# A nanobody against the loops and tail of a ribonuclease P protein

A site made mostly of loops poses a mixed chemical problem. Its exposed backbone groups need hydrogen-bond partners once water is pushed aside, while the hydrophobic side chains among them need close nonpolar cover. The site here, on the ribonuclease P protein component from the Terrabacteria group, was of that kind, with leucine, proline, tyrosine and isoleucine set among glycines and a glutamate.

Target sequence: MQRHLRLRRQEDFASLRAHGQVWRHRLLILSVLPNGLPHNRYGFVTSKQLGHAVVRNRVRRLLREAVRGADPYLLPGHDMVFVARRTIASQPFAVVDEAVTSSLQRSGLWIEGQTS

Starting nanobody: QVQLQESGGGLVQAGGSLRLSCAASGITISNNALAWYRQTPGKQRERIAIINNQGNTSYVDSVKGRFTISRDDAKNTMYLQMNSLIPEDTAVYYCNLILVVNRRQNDFWGRGTQVTVSS

Backbone model:
Amino acid sequence: MQRHLRLRRQEDFASLRAHGQVWRHRLLILSVLPNGLPHNRYGFVTSKQLGHAVVRNRVRRLLREAVRGADPYLLPGHDMVFVARRTIASQPFAVVDEAVTSSLQRSGLWIEGQTS
Amino acid sequence: QVQLQESGGGLVQAGGSLRLSCAASGITISNNALAWYRQTPGKQRERIAIINNQGNTSYVDSVKGRFTISRDDAKNTMYLQMNSLIPEDTAVYYCNLILVVNRRQNDFWGRGTQVTVSS
Repeated sequence: MQRHLRLRRQEDFASLRAHGQVWRHRLLILSVLPNGLPHNRYGFVTSKQLGHAVVRNRVRRLLREAVRGADPYLLPGHDMVFVARRTIASQPFAVVDEAVTSSLQRSGLWIEGQTS
Repeated sequence: QVQLQESGGGLVQAGGSLRLSCAASGITISNNALAWYRQTPGKQRERIAIINNQGNTSYVDSVKGRFTISRDDAKNTMYLQMNSLIPEDTAVYYCNLILVVNRRQNDFWGRGTQVTVSS
């Protein structure tokens, strides 16, 4: 994931926590806030409750990869944080990818939103 | 044949307002994202507003709060309401329809309409 697409500053994470709109999934929590930029920025949060550093690093890698695949098809101009829940720890990529995709769909961020 | 036609451009004094329209034919816009771009001579075309098929929008900071993108799917038309215009908004404005097929993005463009903001 390109460096300018990363959410890095504590104040940006704090703003999302304070003002972001939230969607909950069994595996993760998505927070979204408009940012006024021509592109999206992404943060990935893994807590110690998820497991050891190897587990947390794997989960972060899987989330980053799923989001990389989605980014070209999302509305730009949003800061997003994906907070991993304990239930994601041992899940394969396909399951993580589905969780990311469905959460983004519920948030209305896909360029072509789901018709039901 | 997909065709996009902009209208509503022209000359306006700073502080004024304009409403741009983009009428589509050859495609029904209801399932597509739509955008407005603008271009000044010597610079790359800049996306300034986008609206998806669910009505969610995104704006660049330079127009946020002053410009409003909207869509009327029944009329197959997109709009850009431009308020509090400044000379820096002078540009050619382009309508853009975004079509995603088999994970491939295809863009359709209008011919553009000139907006000139005088001081």

All structures and outcomes here were computed from models of the interface, and none was measured. Numbering is sequential along each chain and follows no antibody scheme. Residues belong to the binder unless marked as the target's.

In the starting model, CDR2 lay across target Leu75 and Pro76 and hydrogen-bonded to the backbone of the target's C-terminal tail. Ala33 of CDR1 and Ile98 of CDR3 rested against target Ile111, while Val100 and Arg103 met target Tyr73. Each variant was made from the current lead, the best design up to that point, and compared with it.

## The surface facing target Pro76 and the tail

The variant combining T57Y and S58Q in CDR2 with I98D in CDR3 ranked far worse than the starting design. Thr57 had only grazed target His78, but Ser58 had hydrogen-bonded to the backbone of target Pro76, and Ile98 had leaned on target Ile111. The variant could not be placed reliably on the target. A carboxylate beside a hydrophobic side chain, or a glutamine too long for the serine's bond, could each have contributed.

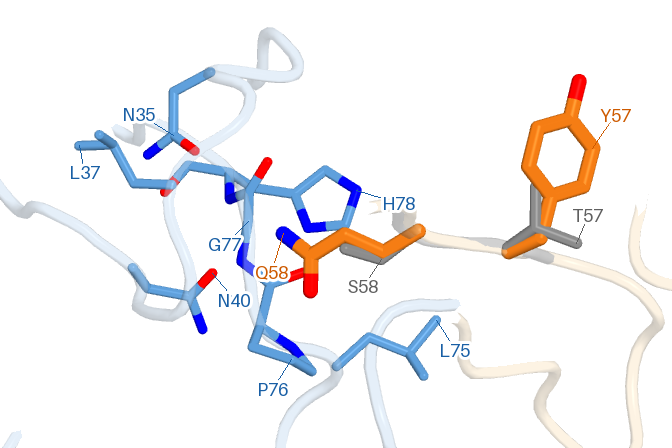
S58Q and T57Y overlaid on the earlier pose near target Leu75, Pro76 and His78, with old side chains gray, new ones orange and target residues blue. These views use one predicted model apiece and draw its polar contacts as dashes; the description keeps to bonds found in a majority of the models.

A33Y, in CDR1, was predicted to be harmful. The alanine methyl had sat directly against target Ile111, and with tyrosine there the model gave no dependable binding mode. The space was probably too shallow for a ring.

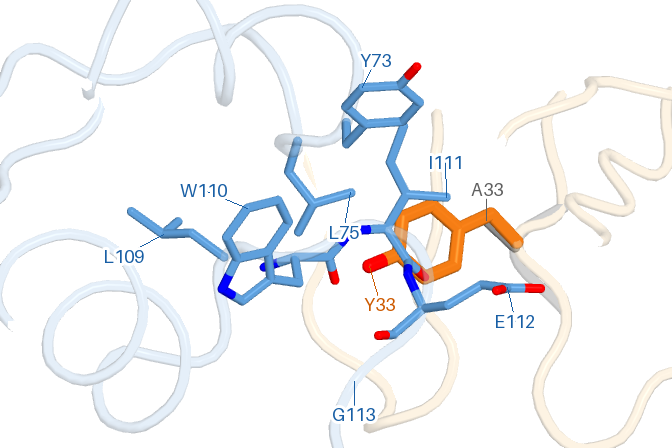
A33Y superimposed on the earlier pose, with target Leu75, Trp110 and Ile111.

The neighboring replacement N32K ranked better and gave a new lead. Asn32 had only brushed target Glu112, the lysine held no lasting contact, and Val100 lost its packing against target Tyr73. The contacts did not explain the gain, although a longer-range attraction to the glutamate was conceivable.

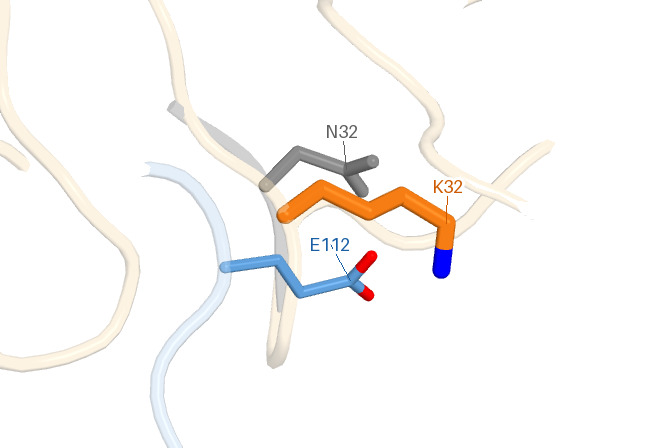
N32K beside target Glu112.

Together, I50W and S58F in CDR2 and I98W in CDR3 were computed to be strongly unfavorable. In the current lead, Ile50 covered target Leu75 and Pro76, Ser58 bonded to the backbone of that proline, and Ile98 only skimmed target Ile111. No trustworthy complex emerged. The large rings may have held the surfaces apart, and phenylalanine also lacked the hydroxyl that Ser58 offered.

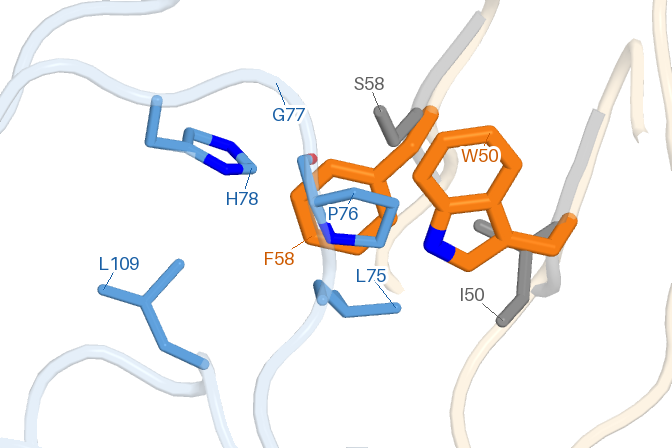
I50W and S58F laid over the earlier pose near target Leu75, Pro76 and His78.

## Target Tyr73 and the length of the tail

With V100F in CDR3, the nanobody was predicted to bind better, and the replacement was carried forward. Valine had made only glancing contact with target Tyr73, Ile111 and Glu112, whereas phenylalanine packed against them all. Its longer, flat side chain apparently spanned the gap between the target's tyrosine and its tail, covering nonpolar surface on both sides.

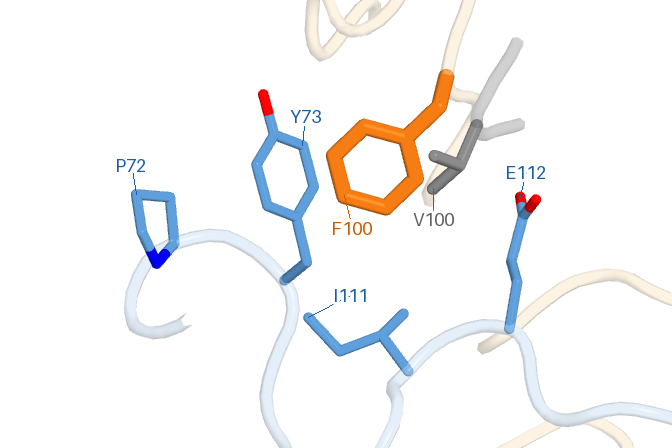
V100F among target Pro72, Tyr73, Ile111 and Glu112.

Q54S, in CDR2, was far inferior by the score. Gln54 had lain against target Gly113 and hydrogen-bonded to the backbone of target Gln114. Serine kept neither contact, and framework Arg47 also lost its packing against target Pro76. Although polar, serine was probably too short to reach the tail from this position.

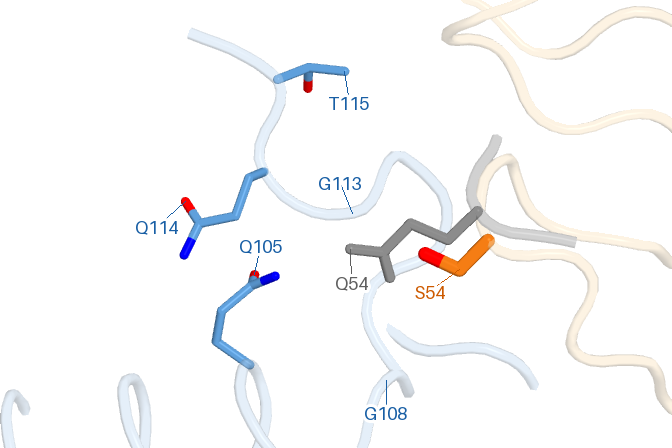
Q54S with target Gly113, Gln114 and Thr115.

A variant carrying N31F in CDR1 with F100Y and R103V in CDR3 ranked far below the current lead. Asn31 had been marginal, near target Glu112 and Thr115. Phe100, however, had packed between target Tyr73 and the tail, and Arg103 had lain against that tyrosine while bonding to it through its own backbone. The variant's position on the target was uncertain, so a poorly accommodated hydroxyl, the missing arginine and crowding at position 31 all remained possible causes.

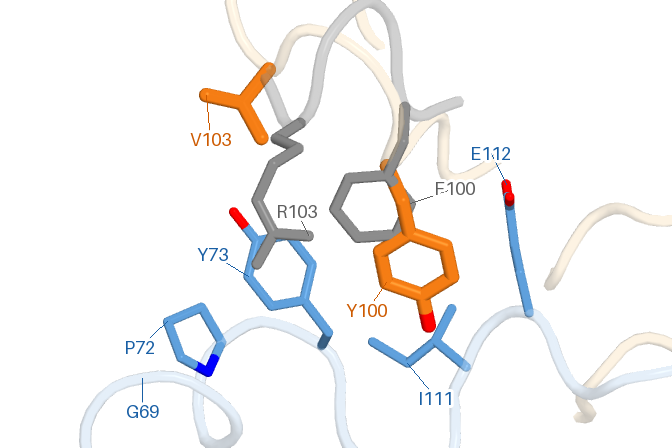
F100Y and R103V mapped onto the earlier pose by target Tyr73, Ile111 and Glu112.

N31K and A33V in CDR1, made along with N52D in CDR2, were predicted to be very harmful. Asn31 had contributed little contact, but Ala33 had abutted target Ile111. Asn52 had packed against target Leu75 and Ile111 and bonded to the backbone of target Gly108 and Trp110. No reliable arrangement was found for the variant. Aspartate cannot donate hydrogen bonds to backbone carbonyls as an amide can, and valine may have crowded the target isoleucine, but neither effect was isolated.

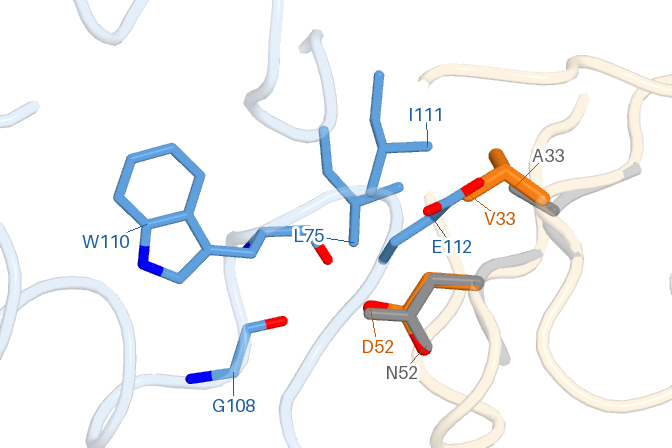
N52D and A33V overlaid on the earlier pose near target Gly108, Trp110 and Ile111.

## CDR2 and CDR3 around target Ile111 and Glu112

The combination of N53F and T57V in CDR2 with Q105R in CDR3 was superior by the score and became the current lead. Asn53 had touched target Glu112 and Gly113, bonding to the glycine's backbone. Phe53 covered the longer stretch from target Trp110 to Gly113 and formed a main-chain hydrogen bond with target Ile111. Val57 made only light contact with target Leu75 and His78, and Arg105 gave up the glutamine's faint touch on target Pro72.

Nearby contacts shifted too. Asn31 gained a main-chain bond to target Gly113, Asn52 stopped packing against target Leu75, and Gln54 let go of the tail. The new ring seemed the likeliest source of the gain, though it was never added alone.

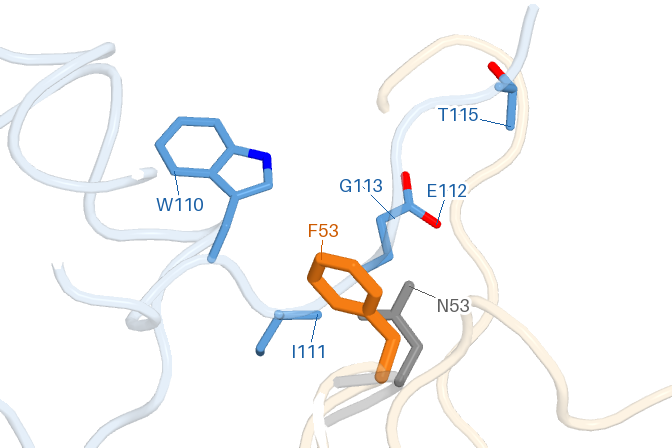
N53F alongside target Trp110, Ile111, Glu112 and Gly113.

Restoring starting residues through F53N, F100V and R105Q ranked far worse. Asn53 withdrew to target Glu112 and Gly113, Val100 packed only against the glutamate, and Gln105 grazed target Pro72 and Ile111. Asn52 and Gln54 recovered their earlier contacts, while Asn31 lost its main-chain bond. What returned apparently could not offset the loss of both rings around target Ile111.

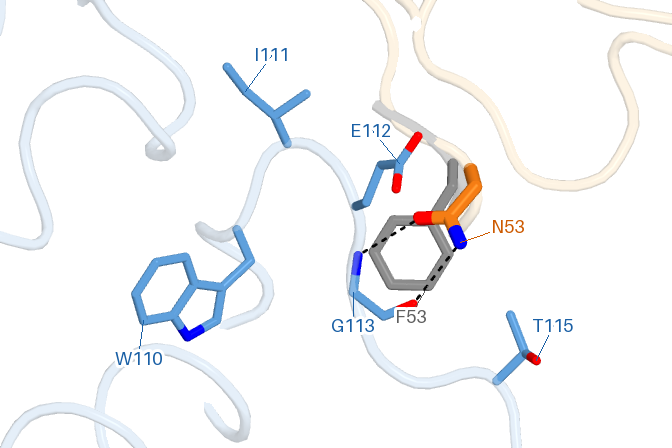
F53N beside target Trp110 through Gly113.

N56R in CDR2, joined by F100L and R103Q in CDR3, was computed to be highly unfavorable. Position 56 traded its bond to the backbone of target Gly108 for one to target Ser107 and added packing against target Leu75 and Leu109. Leu100 kept the ring's partners and bonded through its backbone to target Glu112, and Gln103 still engaged target Tyr73. Nothing in these contacts clearly accounted for so large a drop.

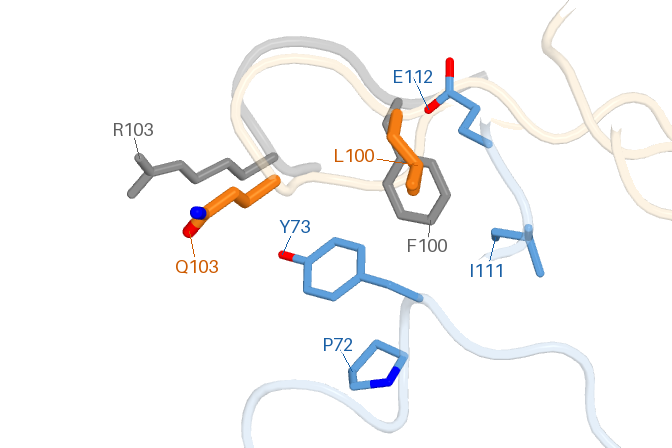
F100L and R103Q near target Tyr73, Ile111 and Glu112.

On its own, F100V was predicted to bind worse than the current lead. Valine still reached target Tyr73 and Glu112 but no longer packed against target Ile111. This agreed with the earlier gain from the opposite replacement and suggested that the ring still mattered with Phe53 present.

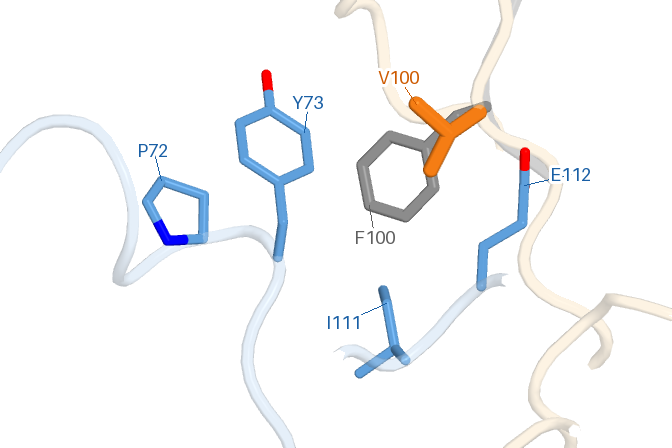
F100V with target Tyr73, Ile111 and Glu112.

G55S, in CDR2, was predicted to be harmless, leaving the ranking about the same, and was not adopted. Neither glycine nor serine made sustained contact with the target, and the loop seemed to accept a small side chain there.

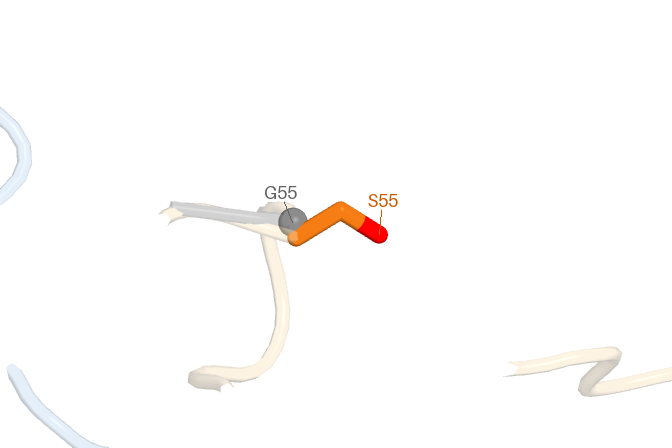
G55S, with no target residue near enough to be drawn.

The variant with N52M and F53V in CDR2 and F100Y in CDR3 was much inferior by the score. All the original residues had packed against target Ile111, and without them the model settled on no convincing pose. Methionine could not reproduce the amide's bonds to the target backbone, and valine offered less surface than Phe53. Tyr100 had now appeared twice in poorly ranked variants, always with other replacements, so its own effect was unknown.

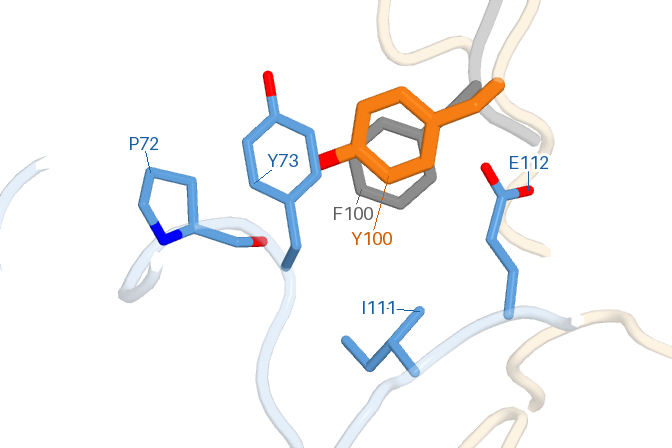
F100Y superimposed on the earlier pose among target Tyr73, Ile111 and Glu112.

## The CDR1 edge

T28S, in CDR1, ranked about level with the current lead, which stayed in place. Neither residue engaged the target in a lasting way, so removing the methyl group presumably cost the interface nothing.

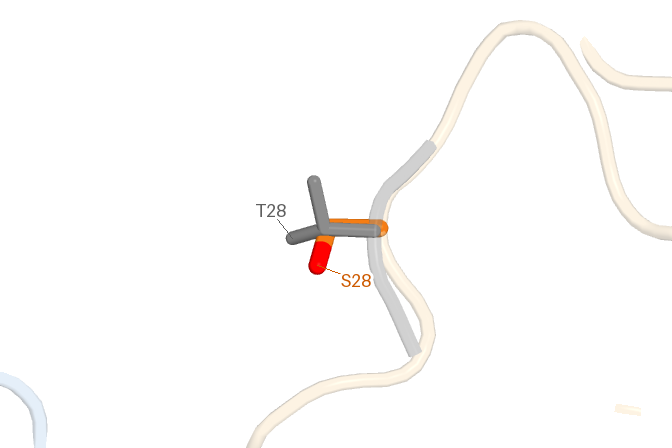
T28S, with no target residue within drawing distance.

When T28S came with K32N and A33S, also in CDR1, the result was computed to be favorable, and all three were carried forward. Ser28 and the restored Asn32 had no stable target contacts, and Lys32 had merely brushed target Ile111. Ser33 exchanged the alanine's packing against that isoleucine for a hydrogen bond to its backbone. Elsewhere, Arg103 gained packing and a salt bridge with target Glu112, while Asn31 lost its main-chain bond to target Gly113.

Since T28S alone had made no difference, the gain probably arose at position 32 or 33. A small hydroxyl that could satisfy the target backbone without crowding it was a plausible explanation, but the two replacements were not separated.

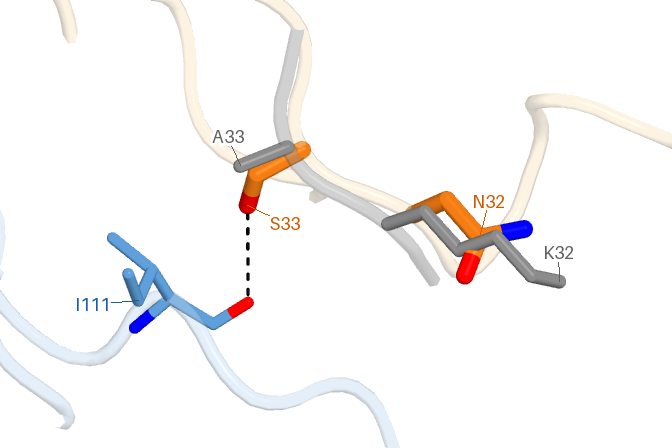
A33S and K32N next to target Ile111.

## Target Tyr73, its loop and Glu112

I50V in CDR2, with F100V and R103Q in CDR3, was predicted to bind far worse. Each replacement shortened a side chain in use: Ile50 on target Leu75 and Pro76, Phe100 on target Tyr73, Ile111 and Glu112, and Arg103 on the same tyrosine and glutamate. The complex could no longer be modelled with confidence, perhaps because hydrophobic cover and a charge pair were removed together.

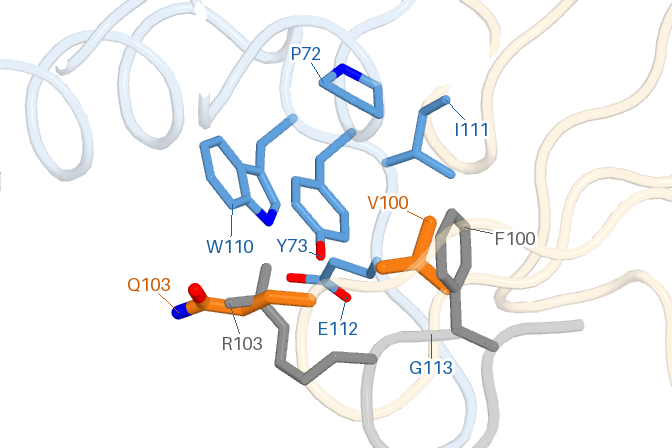
F100V and R103Q laid over the earlier pose near target Tyr73, Ile111 and Glu112.

The single replacement F100I ranked far worse. Isoleucine still met target Tyr73, Ile111 and Glu112, although Arg103 lost its packing against the glutamate. That modest change hardly explained the size of the drop. Taken with the valine results, it suggested that a beta-branched side chain fitted this spot less well than a flat ring, even when touching the same residues.

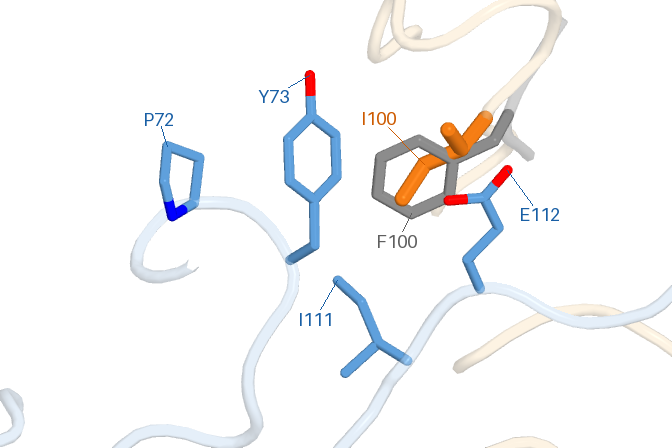
F100I among target Pro72, Tyr73, Ile111 and Glu112.

R103Y, further along CDR3, was predicted to be severely harmful. Arginine had packed against target Tyr73 and Glu112, bonding to the former through its backbone and pairing with the latter's charge. The new tyrosine only grazed target Tyr73. Asn31 also lost packing against target Gly113, as did Asn52 against target Ile111. A rigid, neutral ring apparently could not stand in for a flexible cation that helped hold the tail in place.

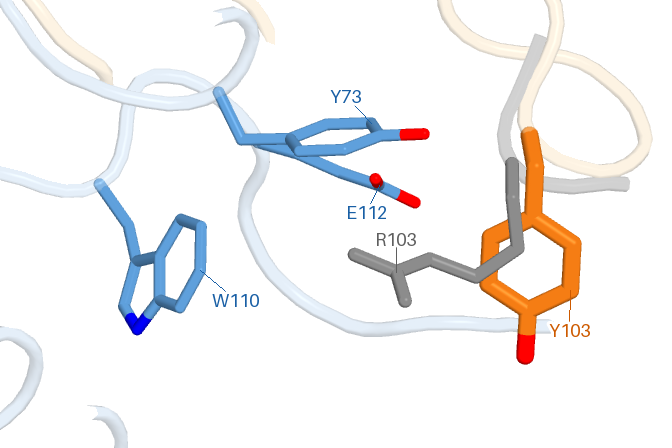
R103Y with target Tyr73, Trp110 and Glu112.

## The interface as a whole

The best design overall carried T28S, A33S, N53F, T57V, V100F and Q105R, with position 32 back to asparagine. It ranked far better than the starting nanobody, and its interface was predicted with confidence.

Final sequence: QVQLQESGGGLVQAGGSLRLSCAASGISISNNSLAWYRQTPGKQRERIAIINFQGNVSYVDSVKGRFTISRDDAKNTMYLQMNSLIPEDTAVYYCNLILFVNRRRNDFWGRGTQVTVSS

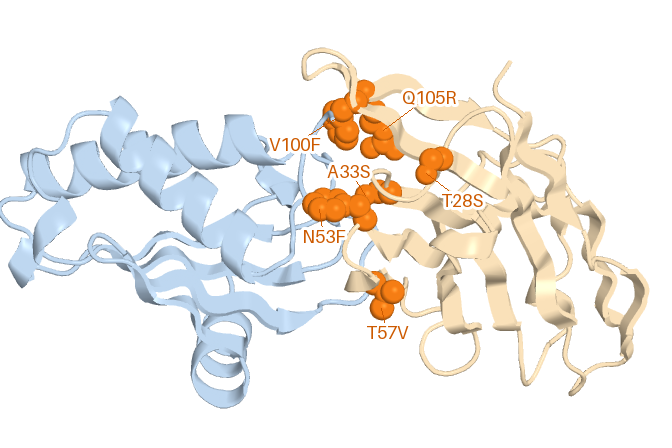
The whole final complex, with the target pale blue, the binder pale orange and side chains that differ from the start as orange spheres.

The predictions favored a binder that gripped the target's tail with both aromatic packing and hydrogen bonds to its backbone. The best-supported choices were Phe100, which spanned target Tyr73, Ile111 and Glu112 and outranked valine and isoleucine, and the long, positive Arg103, which paired with target Glu112. Phe53 along the tail and a small Ser33 at the backbone of target Ile111 were also favored, though only as parts of combined replacements.

Around these, the favored design kept short polar side chains at Asn31, Asn52, Asn56 and Ser58 for the target's exposed backbone, and aliphatic Ile50 over target Leu75 and Pro76. Framework Arg47, Val60 and Asp61 extended the interface to the loop bearing target Gly36 and Pro38. Positions 28 and 55 tolerated serine.

The predictions argued against a bulky ring at position 33, beta-branched residues at 100 and tyrosine at 103, and against shortening Gln54 while it still reached the tail. Combinations that put large aromatics at 50, 58 and 98, or aspartate at 52 or 98, were also strongly disfavored, although no single replacement in them could be blamed.